Side-chain swaps in a nanobody against a Streptococcus suis DUF1310 protein

The target, a DUF1310 family protein from Streptococcus suis or one domain of it: MRKIVEEQLKYLDNEALSEEGLIKTYEIDDSSIIHSPMGGISFNIFLNSDRKLRVVFELEKDSNTGKIEYSGGGYSSEVKKLVGEINND

The starting nanobody: QVQLVESGGGLVQSGDSLRLSCTASGRTSSIYLMGWYRQAPGKRRELVADITNGGSTKYADSVKGRFTISRDNTKDTVYLQMNSLKPEDTAVYYCNAGVSDDDFYYWGKGTQVTVSS

The predicted pose of the binder on its target:
Amino acid sequence: MRKIVEEQLKYLDNEALSEEGLIKTYEIDDSSIIHSPMGGISFNIFLNSDRKLRVVFELEKDSNTGKIEYSGGGYSSEVKKLVGEINND
Amino acid sequence: QVQLVESGGGLVQSGDSLRLSCTASGRTSSIYLMGWYRQAPGKRRELVADITNGGSTKYADSVKGRFTISRDNTKDTVYLQMNSLKPEDTAVYYCNAGVSDDDFYYWGKGTQVTVSS
């Protein structure tokens, strides 16, 4: 669970969770945890102790392997502003 | 919330074409933007192309003239037609959707595209 979160944060910022990173910390919002009927889980995290920097994770249980894996997610517009995206210019 | 499912990835040779699809489900009525990002090993995720609900498109310079983004207005589905593929196009391609109701951008788990020389 934390391993998946940290892997996905490094996709957003390859220096995440370091002094050089734009993403320096995260905290899991325990009150946001939702279980699905098929054994999946959804939850929020907040970046840099800022509630506007919200990331949502969706994990699913693979019916063939039984492993929990990343299935998708989302992030607030403030997270997009923080980490940016590669400019098309 | 919105779920995104990518498909169409695979292994192809240099010069080949490939078509990616992404279908949105859930609370899709306020999607204003859909697009594709990609991430190669050791690199940051980069925008490839996006398209607004009004039909305006944007492309990364590295793919202009080779890739075409389109959408099916009736199905919440976006397509990326990738022509003249090169080894440097090798990456995981992620569908992305901007949703105005919750001020959020959603992404899927991605689909692998591998272009051999």
């Amino acid at each position: 669970m934390r391993k998946i979160v940290e892997e996905q944060l490094k996709y957003l910022d390859n220096e995440a969770l370091s002094e050089e990173g734009l993403i320096k910390t995260y905290e899991i919002d325990d009150s946001s945890i939702i279980h699905s009927p098929m054994g999946g889980i959804s939850f929020n995290i907040f970046l840099n102790s800022d509630r506007k920097l919200r990331v949502v994770f969706e994990l699913e249980k693979d019916s063939n392997t039984g492993k929990i894996e990343y299935s998708g997610g989302g992030y607030s517009s403030e997270v997009k502003k923080l980490v940016g995206e590669i400019n098309n210019d | 919330q919105v779920q995104l499912v990518e498909s169409g990835g695979g292994l192809v040779q240099s010069g080949d074409s490939l078509r990616l699809s992404c279908t949105a489900s859930g609370r899709t009525s306020s999607i204003y933007l859909m697009g594709w990002y990609r991430q190669a090993p050791g690199k940051r995720r980069e925008l490839v192309a996006d398209i607004t609900n009004g039909g305006s498109t944007k492309y990364a310079d590295s793919v202009k003239g080779r890739f075409t983004i389109s959408r099916d207005n009736t199905k919440d589905t976006v397509y990326l037609q990738m022509n003249s593929l090169k080894p440097e196009d090798t990456a995981v391609y992620y569908c992305n959707a901007g949703v105005s109701d919750d001020d959020f951008y959603y992404w899927g788990k991605g689909t692998q595209v591998t272009v051999s020389s």

The site centres on a glycine-rich target strand running from Tyr70 to Tyr75, with Val56 on another strand and Ser76 and Ser77 just beyond. The nanobody meets it with CDR3 and nearby framework residues. Numbering is sequential along each chain, rather than following an antibody scheme.

However plausible they look, all structures and binding effects here are computed, not measured. Every swap is in the nanobody, and each mutant is compared with the parent, the best design so far.

Is Tyr59 to Phe together with Tyr106 to Trp a gain, a loss or neutral for binding? A predicted gain, and both swaps pass into the parent. In CDR3, Tyr106 rests on target Gly74, while Trp also covers Gly73 and Val56. Glycines leave the strand exposed, which probably suits a broad, flat ring. Position 59, in CDR2, makes no lasting contact either way, though this pair cannot separate the two effects.

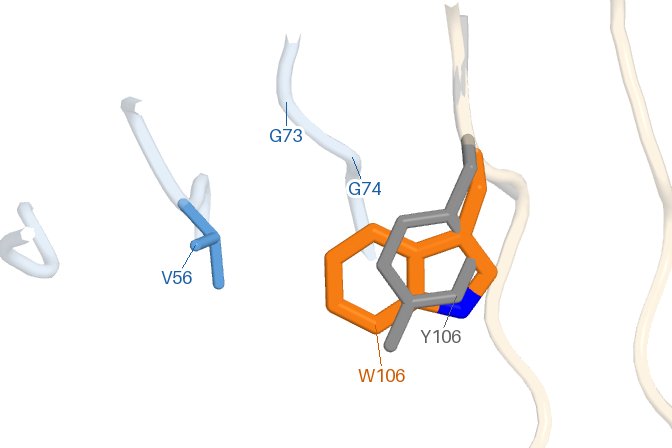
Tyr106 to Trp beside target Val56, Gly73 and Gly74, with the old side chain gray, the new one orange and target residues blue. Here and below, any dashes link polar atoms that lie close in one sampled model; only those that persist from model to model count as bonds in the text.

Would Phe104 to Ser compromise the nanobody's hold? Yes, severely, by the prediction. This CDR3 ring lies against target Arg54, Val56 and Gly74 through Ser76. With Ser, no reliable binding arrangement emerges, perhaps because it is too small and polar to cover that patch.

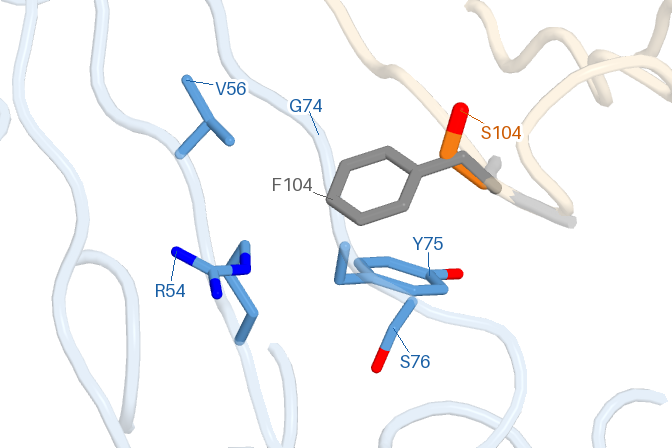
Phe104 to Ser, with target Arg54, Val56, Tyr75 and Ser76.

How does Tyr105 to Arg affect recognition? Predicted recognition suffers badly. Tyr105, also in CDR3, forms a backbone hydrogen bond with target Tyr75 and leans against Tyr75, Ser77 and Lys80. The mutant cannot be placed with confidence. Arg gives up the aromatic ring and may bring positive charge too near target Lys80.

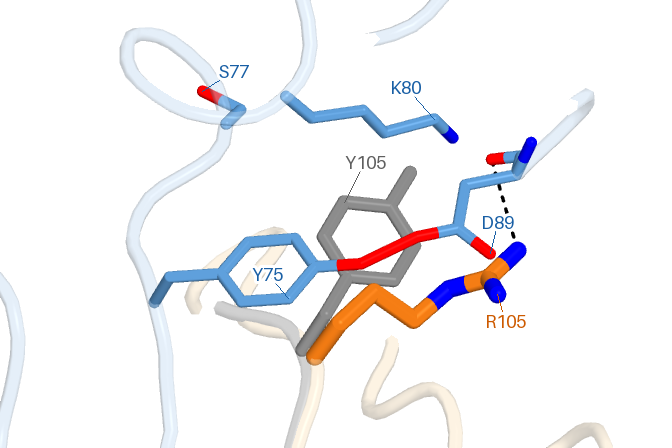
Tyr105 to Arg, with target Tyr75, Ser77, Lys80 and Asp89.

Does Phe104 to His count as a gain, a loss or neutral? A loss, in the model. His keeps target Tyr75 and Ser76 but lets go of Arg54, Val56 and Gly74, suggesting that a smaller, polar ring fits less well. New hydrogen bonds form elsewhere, but nanobody Asp103 also comes close to the like-charged target Glu78.

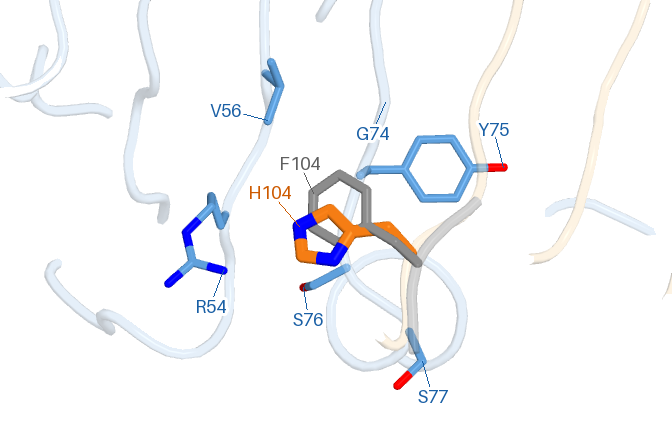
Phe104 to His, with target Arg54, Val56, Gly74, Tyr75 and Ser76.

Would Phe104 to Leu weaken the hold? Unlikely; it is predicted to tighten greatly, and Leu joins the parent. Leu retains target Val56, Tyr75 and Ser76 while giving up Arg54 and Gly74. Elsewhere, nanobody Gln1 meets target Glu58, Arg44 meets target Asn14, and Gln39 trades contact with target Tyr11 for a hydrogen bond to the Lys10 backbone. Nanobody Asp103 loses its backbone bond to target Ser77. The local contacts alone don't explain the gain, but a compact hydrophobic side chain may let the whole nanobody settle better.

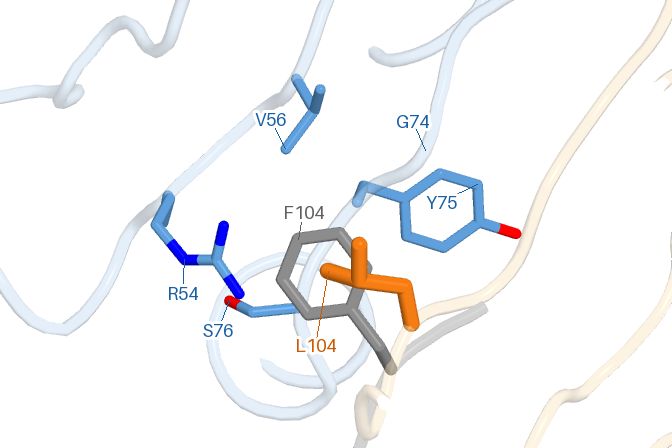
Phe104 to Leu, with target Arg54, Val56, Gly74, Tyr75 and Ser76.

What do Asn96 to Phe and Tyr105 to Asp do to recognition? It is expected to fall sharply. Asn96, at the base of CDR3, hydrogen bonds to target Tyr11 and Tyr75, which a Phe side chain cannot do, and Asp lacks the ring of Tyr105. No dependable complex results, and either swap could be responsible.

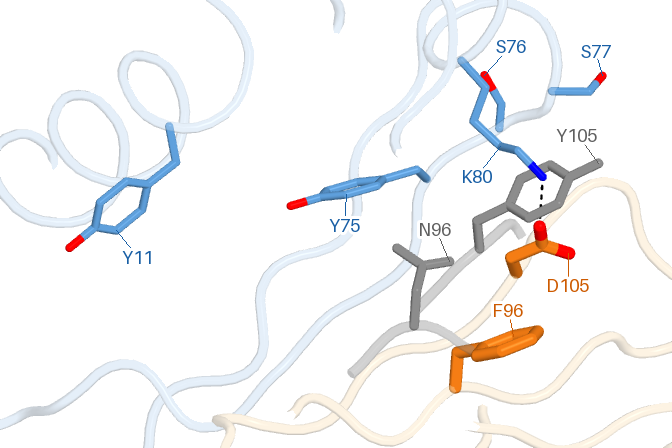
Asn96 to Phe and Tyr105 to Asp, with target Tyr11, Tyr75, Ser77 and Lys80.

Gain, loss or neutral for Trp106 back to Tyr? A large predicted loss. In this parent Trp spans target Val56, Glu58, Gly73 and Gly74, whereas Tyr only grazes the glycines. Nanobody Gln1, Gln39 and Gly42 also lose their holds on target Glu58, Lys10 and Asn14. This lone swap shows that Trp matters in its own right, probably through its larger surface.

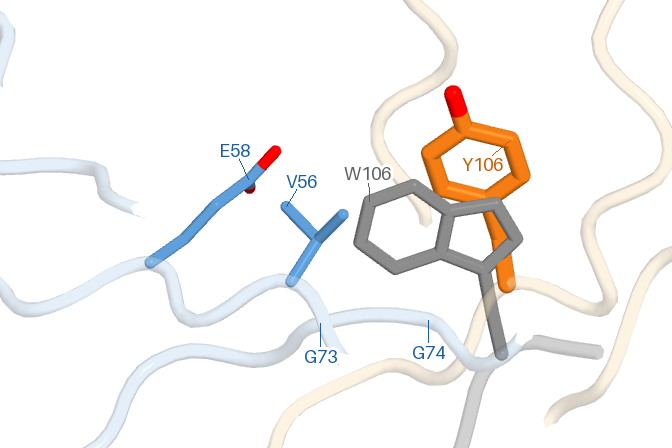
Trp106 to Tyr, with target Val56, Glu58, Gly73 and Gly74.

Is Leu104 to Pro likely to loosen the grip? Yes, drastically, according to the model, which finds no trustworthy fit. Pro constrains the backbone and probably cannot reach across target Val56, Tyr75 and Ser76 as Leu does.

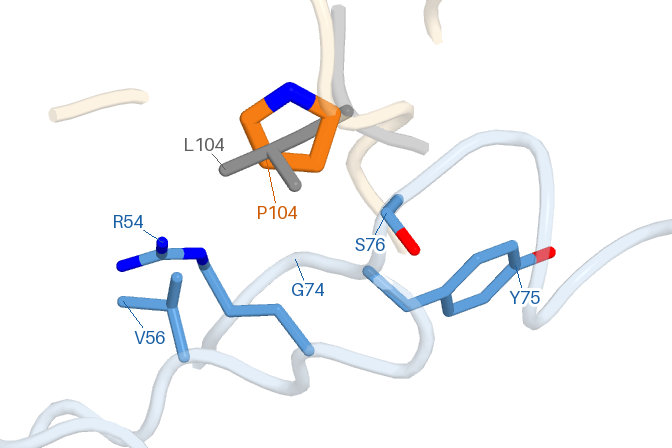
Leu104 to Pro, with target Val56, Tyr75 and Ser76.

How well is the target recognised after Leu104 to Val? Far less well, the prediction says, and the nanobody's position becomes uncertain. Val is hydrophobic too, but it is shorter and branches nearer the backbone, so the patch by target Val56 seems to need shape as well as greasiness.

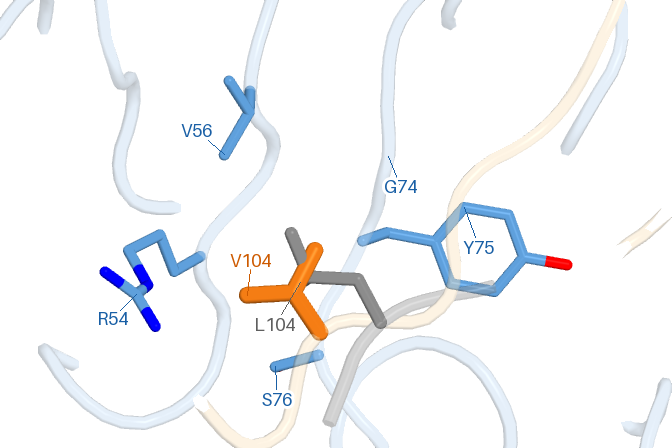
Leu104 to Val, with target Val56, Tyr75 and Ser76.

Where do Lys58 to Arg and Trp106 to Arg fall: gain, loss or neutral? A heavy computed loss, with no convincing complex. Lys58, in CDR2, only brushes target Glu85. Arg106 could in principle pair with target Glu58, but it sacrifices the broad ring over the glycines. That is the likelier cause, though neither swap is tested alone.

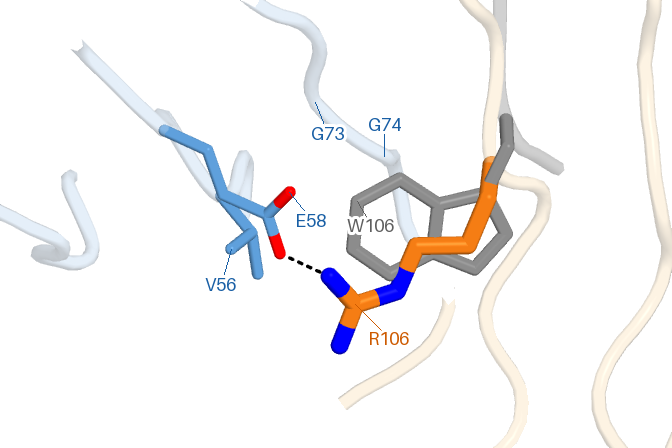
Trp106 to Arg, with target Val56, Glu58, Gly73 and Gly74.

Would Leu104 to Met with Tyr105 to Leu compromise the hold? Yes, the predicted hold is much weaker. Met reaches target Arg54 and Gly74 as well as the old partners of Leu104. Leu105 keeps the backbone bond and contact with target Tyr75 but loses Ser77 and Lys80, and the framework's links to target Lys10 and Asn14 disappear. Wider contact at 104 does not rescue the pair.

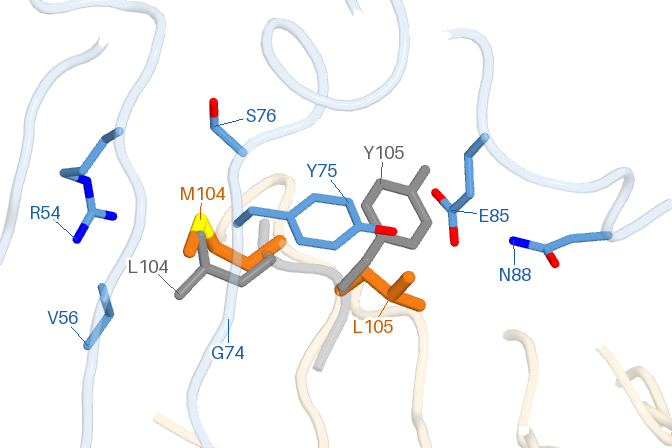
Leu104 to Met and Tyr105 to Leu, with target Arg54, Val56, Gly74, Tyr75 and Ser76.

What is the effect on recognition of Asp103 to Trp with Leu104 to Tyr? Modelled recognition drops steeply, leaving no clear binding position. Asp103, in CDR3, only skims target Tyr75 through Ser77, while Leu104 sits against them at Tyr75 and Ser76. Two bulky neighbours may crowd the loop, but the blame cannot be divided.

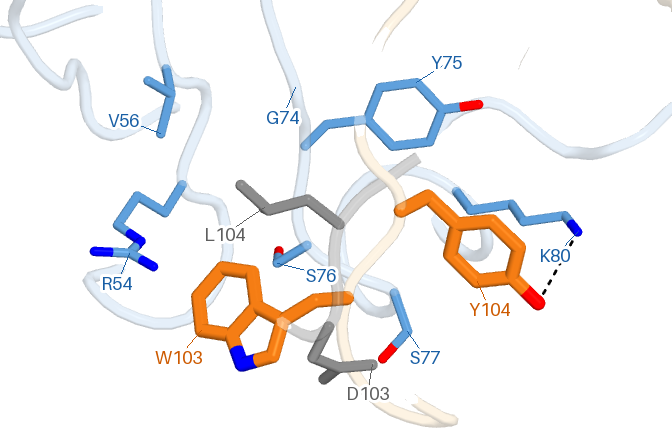
Asp103 to Trp and Leu104 to Tyr, with target Val56, Tyr75, Ser76 and Ser77.

Are Asp103 to Val and Tyr105 to Leu a gain, a loss or neutral? A large loss is predicted, and the docking is unreliable. Val removes a charge at the edge of the interface, and Leu removes the ring beside target Ser77 and Lys80. Both mutants carrying Leu105 fare badly, which casts suspicion on it without isolating it.

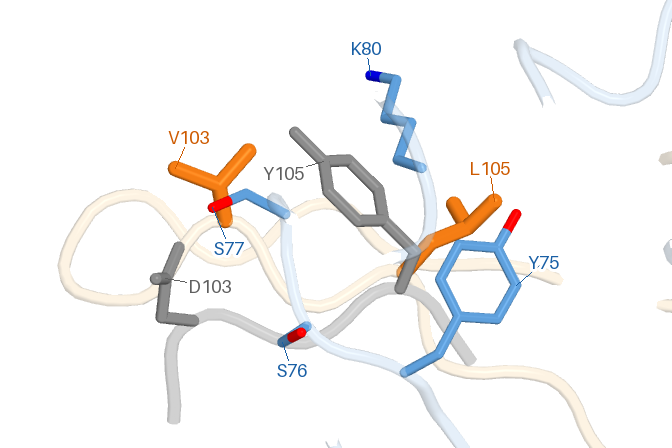
Asp103 to Val and Tyr105 to Leu, with target Tyr75, Ser77 and Lys80.

Might Asn96 to Ser with Trp106 to Gln undermine the hold? Yes, it is expected to weaken greatly. Ser, perhaps too short, loses the hydrogen bonds to target Tyr11 and Tyr75. Gln leaves target Val56 and only brushes Glu58 and the glycines. New hydrogen bonds from nanobody Asp102 and Asp103 to target Arg54 and Ser77 do not compensate.

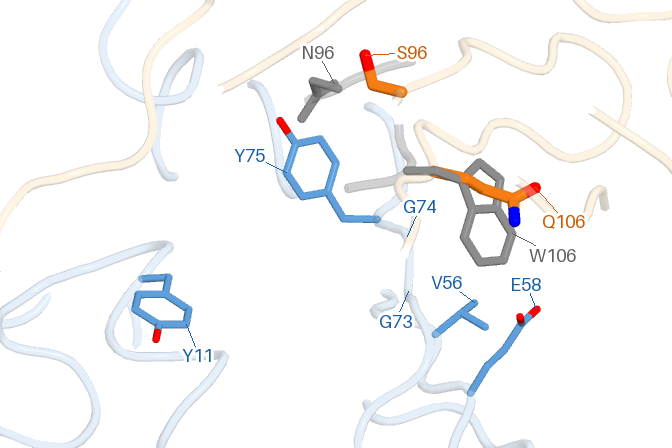
Asn96 to Ser and Trp106 to Gln, with target Tyr11, Val56, Gly73, Gly74 and Tyr75.

How does recognition respond to Tyr105 to Asn? It suffers greatly in the prediction, with no credible placement. Asn could still offer the backbone bond to target Tyr75 and adds no charge, so the missing ring against target Tyr75, Ser77 and Lys80 is the likely problem.

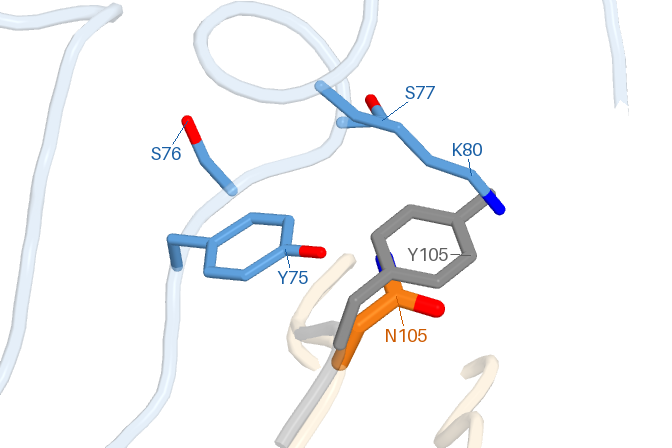
Tyr105 to Asn, with target Tyr75, Ser77 and Lys80.

Is Tyr105 to Glu with Trp106 to Asp a gain, a loss or neutral? A large computed loss, without a well-defined complex. Glu might attract target Lys80, but both aromatic surfaces are gone, and Asp may be repelled by target Glu58.

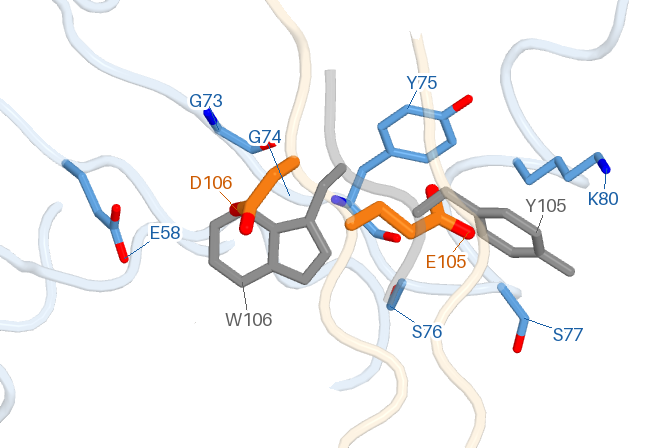
Tyr105 to Glu and Trp106 to Asp, laid onto the parent's pose, with target Glu58, Gly73, Gly74, Tyr75 and Lys80.

The best design overall carries Tyr59 to Phe, Phe104 to Leu and Tyr106 to Trp. It is predicted to bind far better than the start, with moderate confidence in the modelled interface.

Its sequence: QVQLVESGGGLVQSGDSLRLSCTASGRTSSIYLMGWYRQAPGKRRELVADITNGGSTKFADSVKGRFTISRDNTKDTVYLQMNSLKPEDTAVYYCNAGVSDDDLYWWGKGTQVTVSS

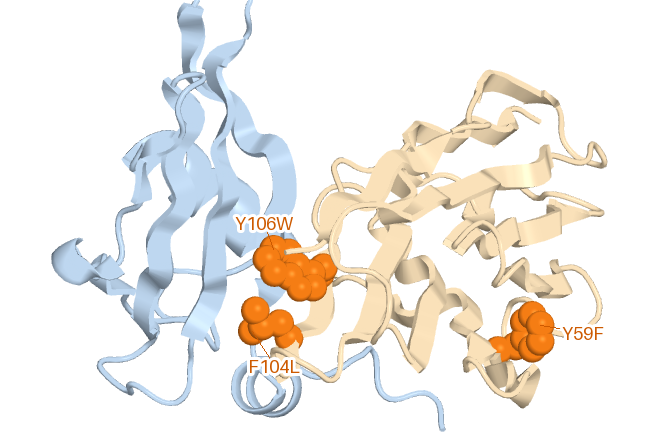
The final complex, with the target pale blue, the nanobody pale orange and the changed side chains as orange spheres.

For this target, the predictions favor a run of hydrophobic and aromatic nanobody side chains along the glycine-rich strand. Position 104 does best with Leu against target Val56, Tyr75 and Ser76. Position 105 favors Tyr, reaching target Ser77 and Lys80, and 106 favors Trp, spread over the target's glycines and Val56. Nanobody Asn96 looks worth keeping for its hydrogen bonds to target Tyr11 and Tyr75, though it is never changed alone. Framework Trp107, never varied, lies extensively against the same strand, and nanobody Arg44 forms a salt bridge with target Asp13.

The predictions disfavor short, polar or backbone-constraining residues at 104, the loss of the ring at 105, and anything smaller than Trp at 106. No mutant that puts a charge at 105 or 106 improves on its parent, even with an opposite charge nearby on the target.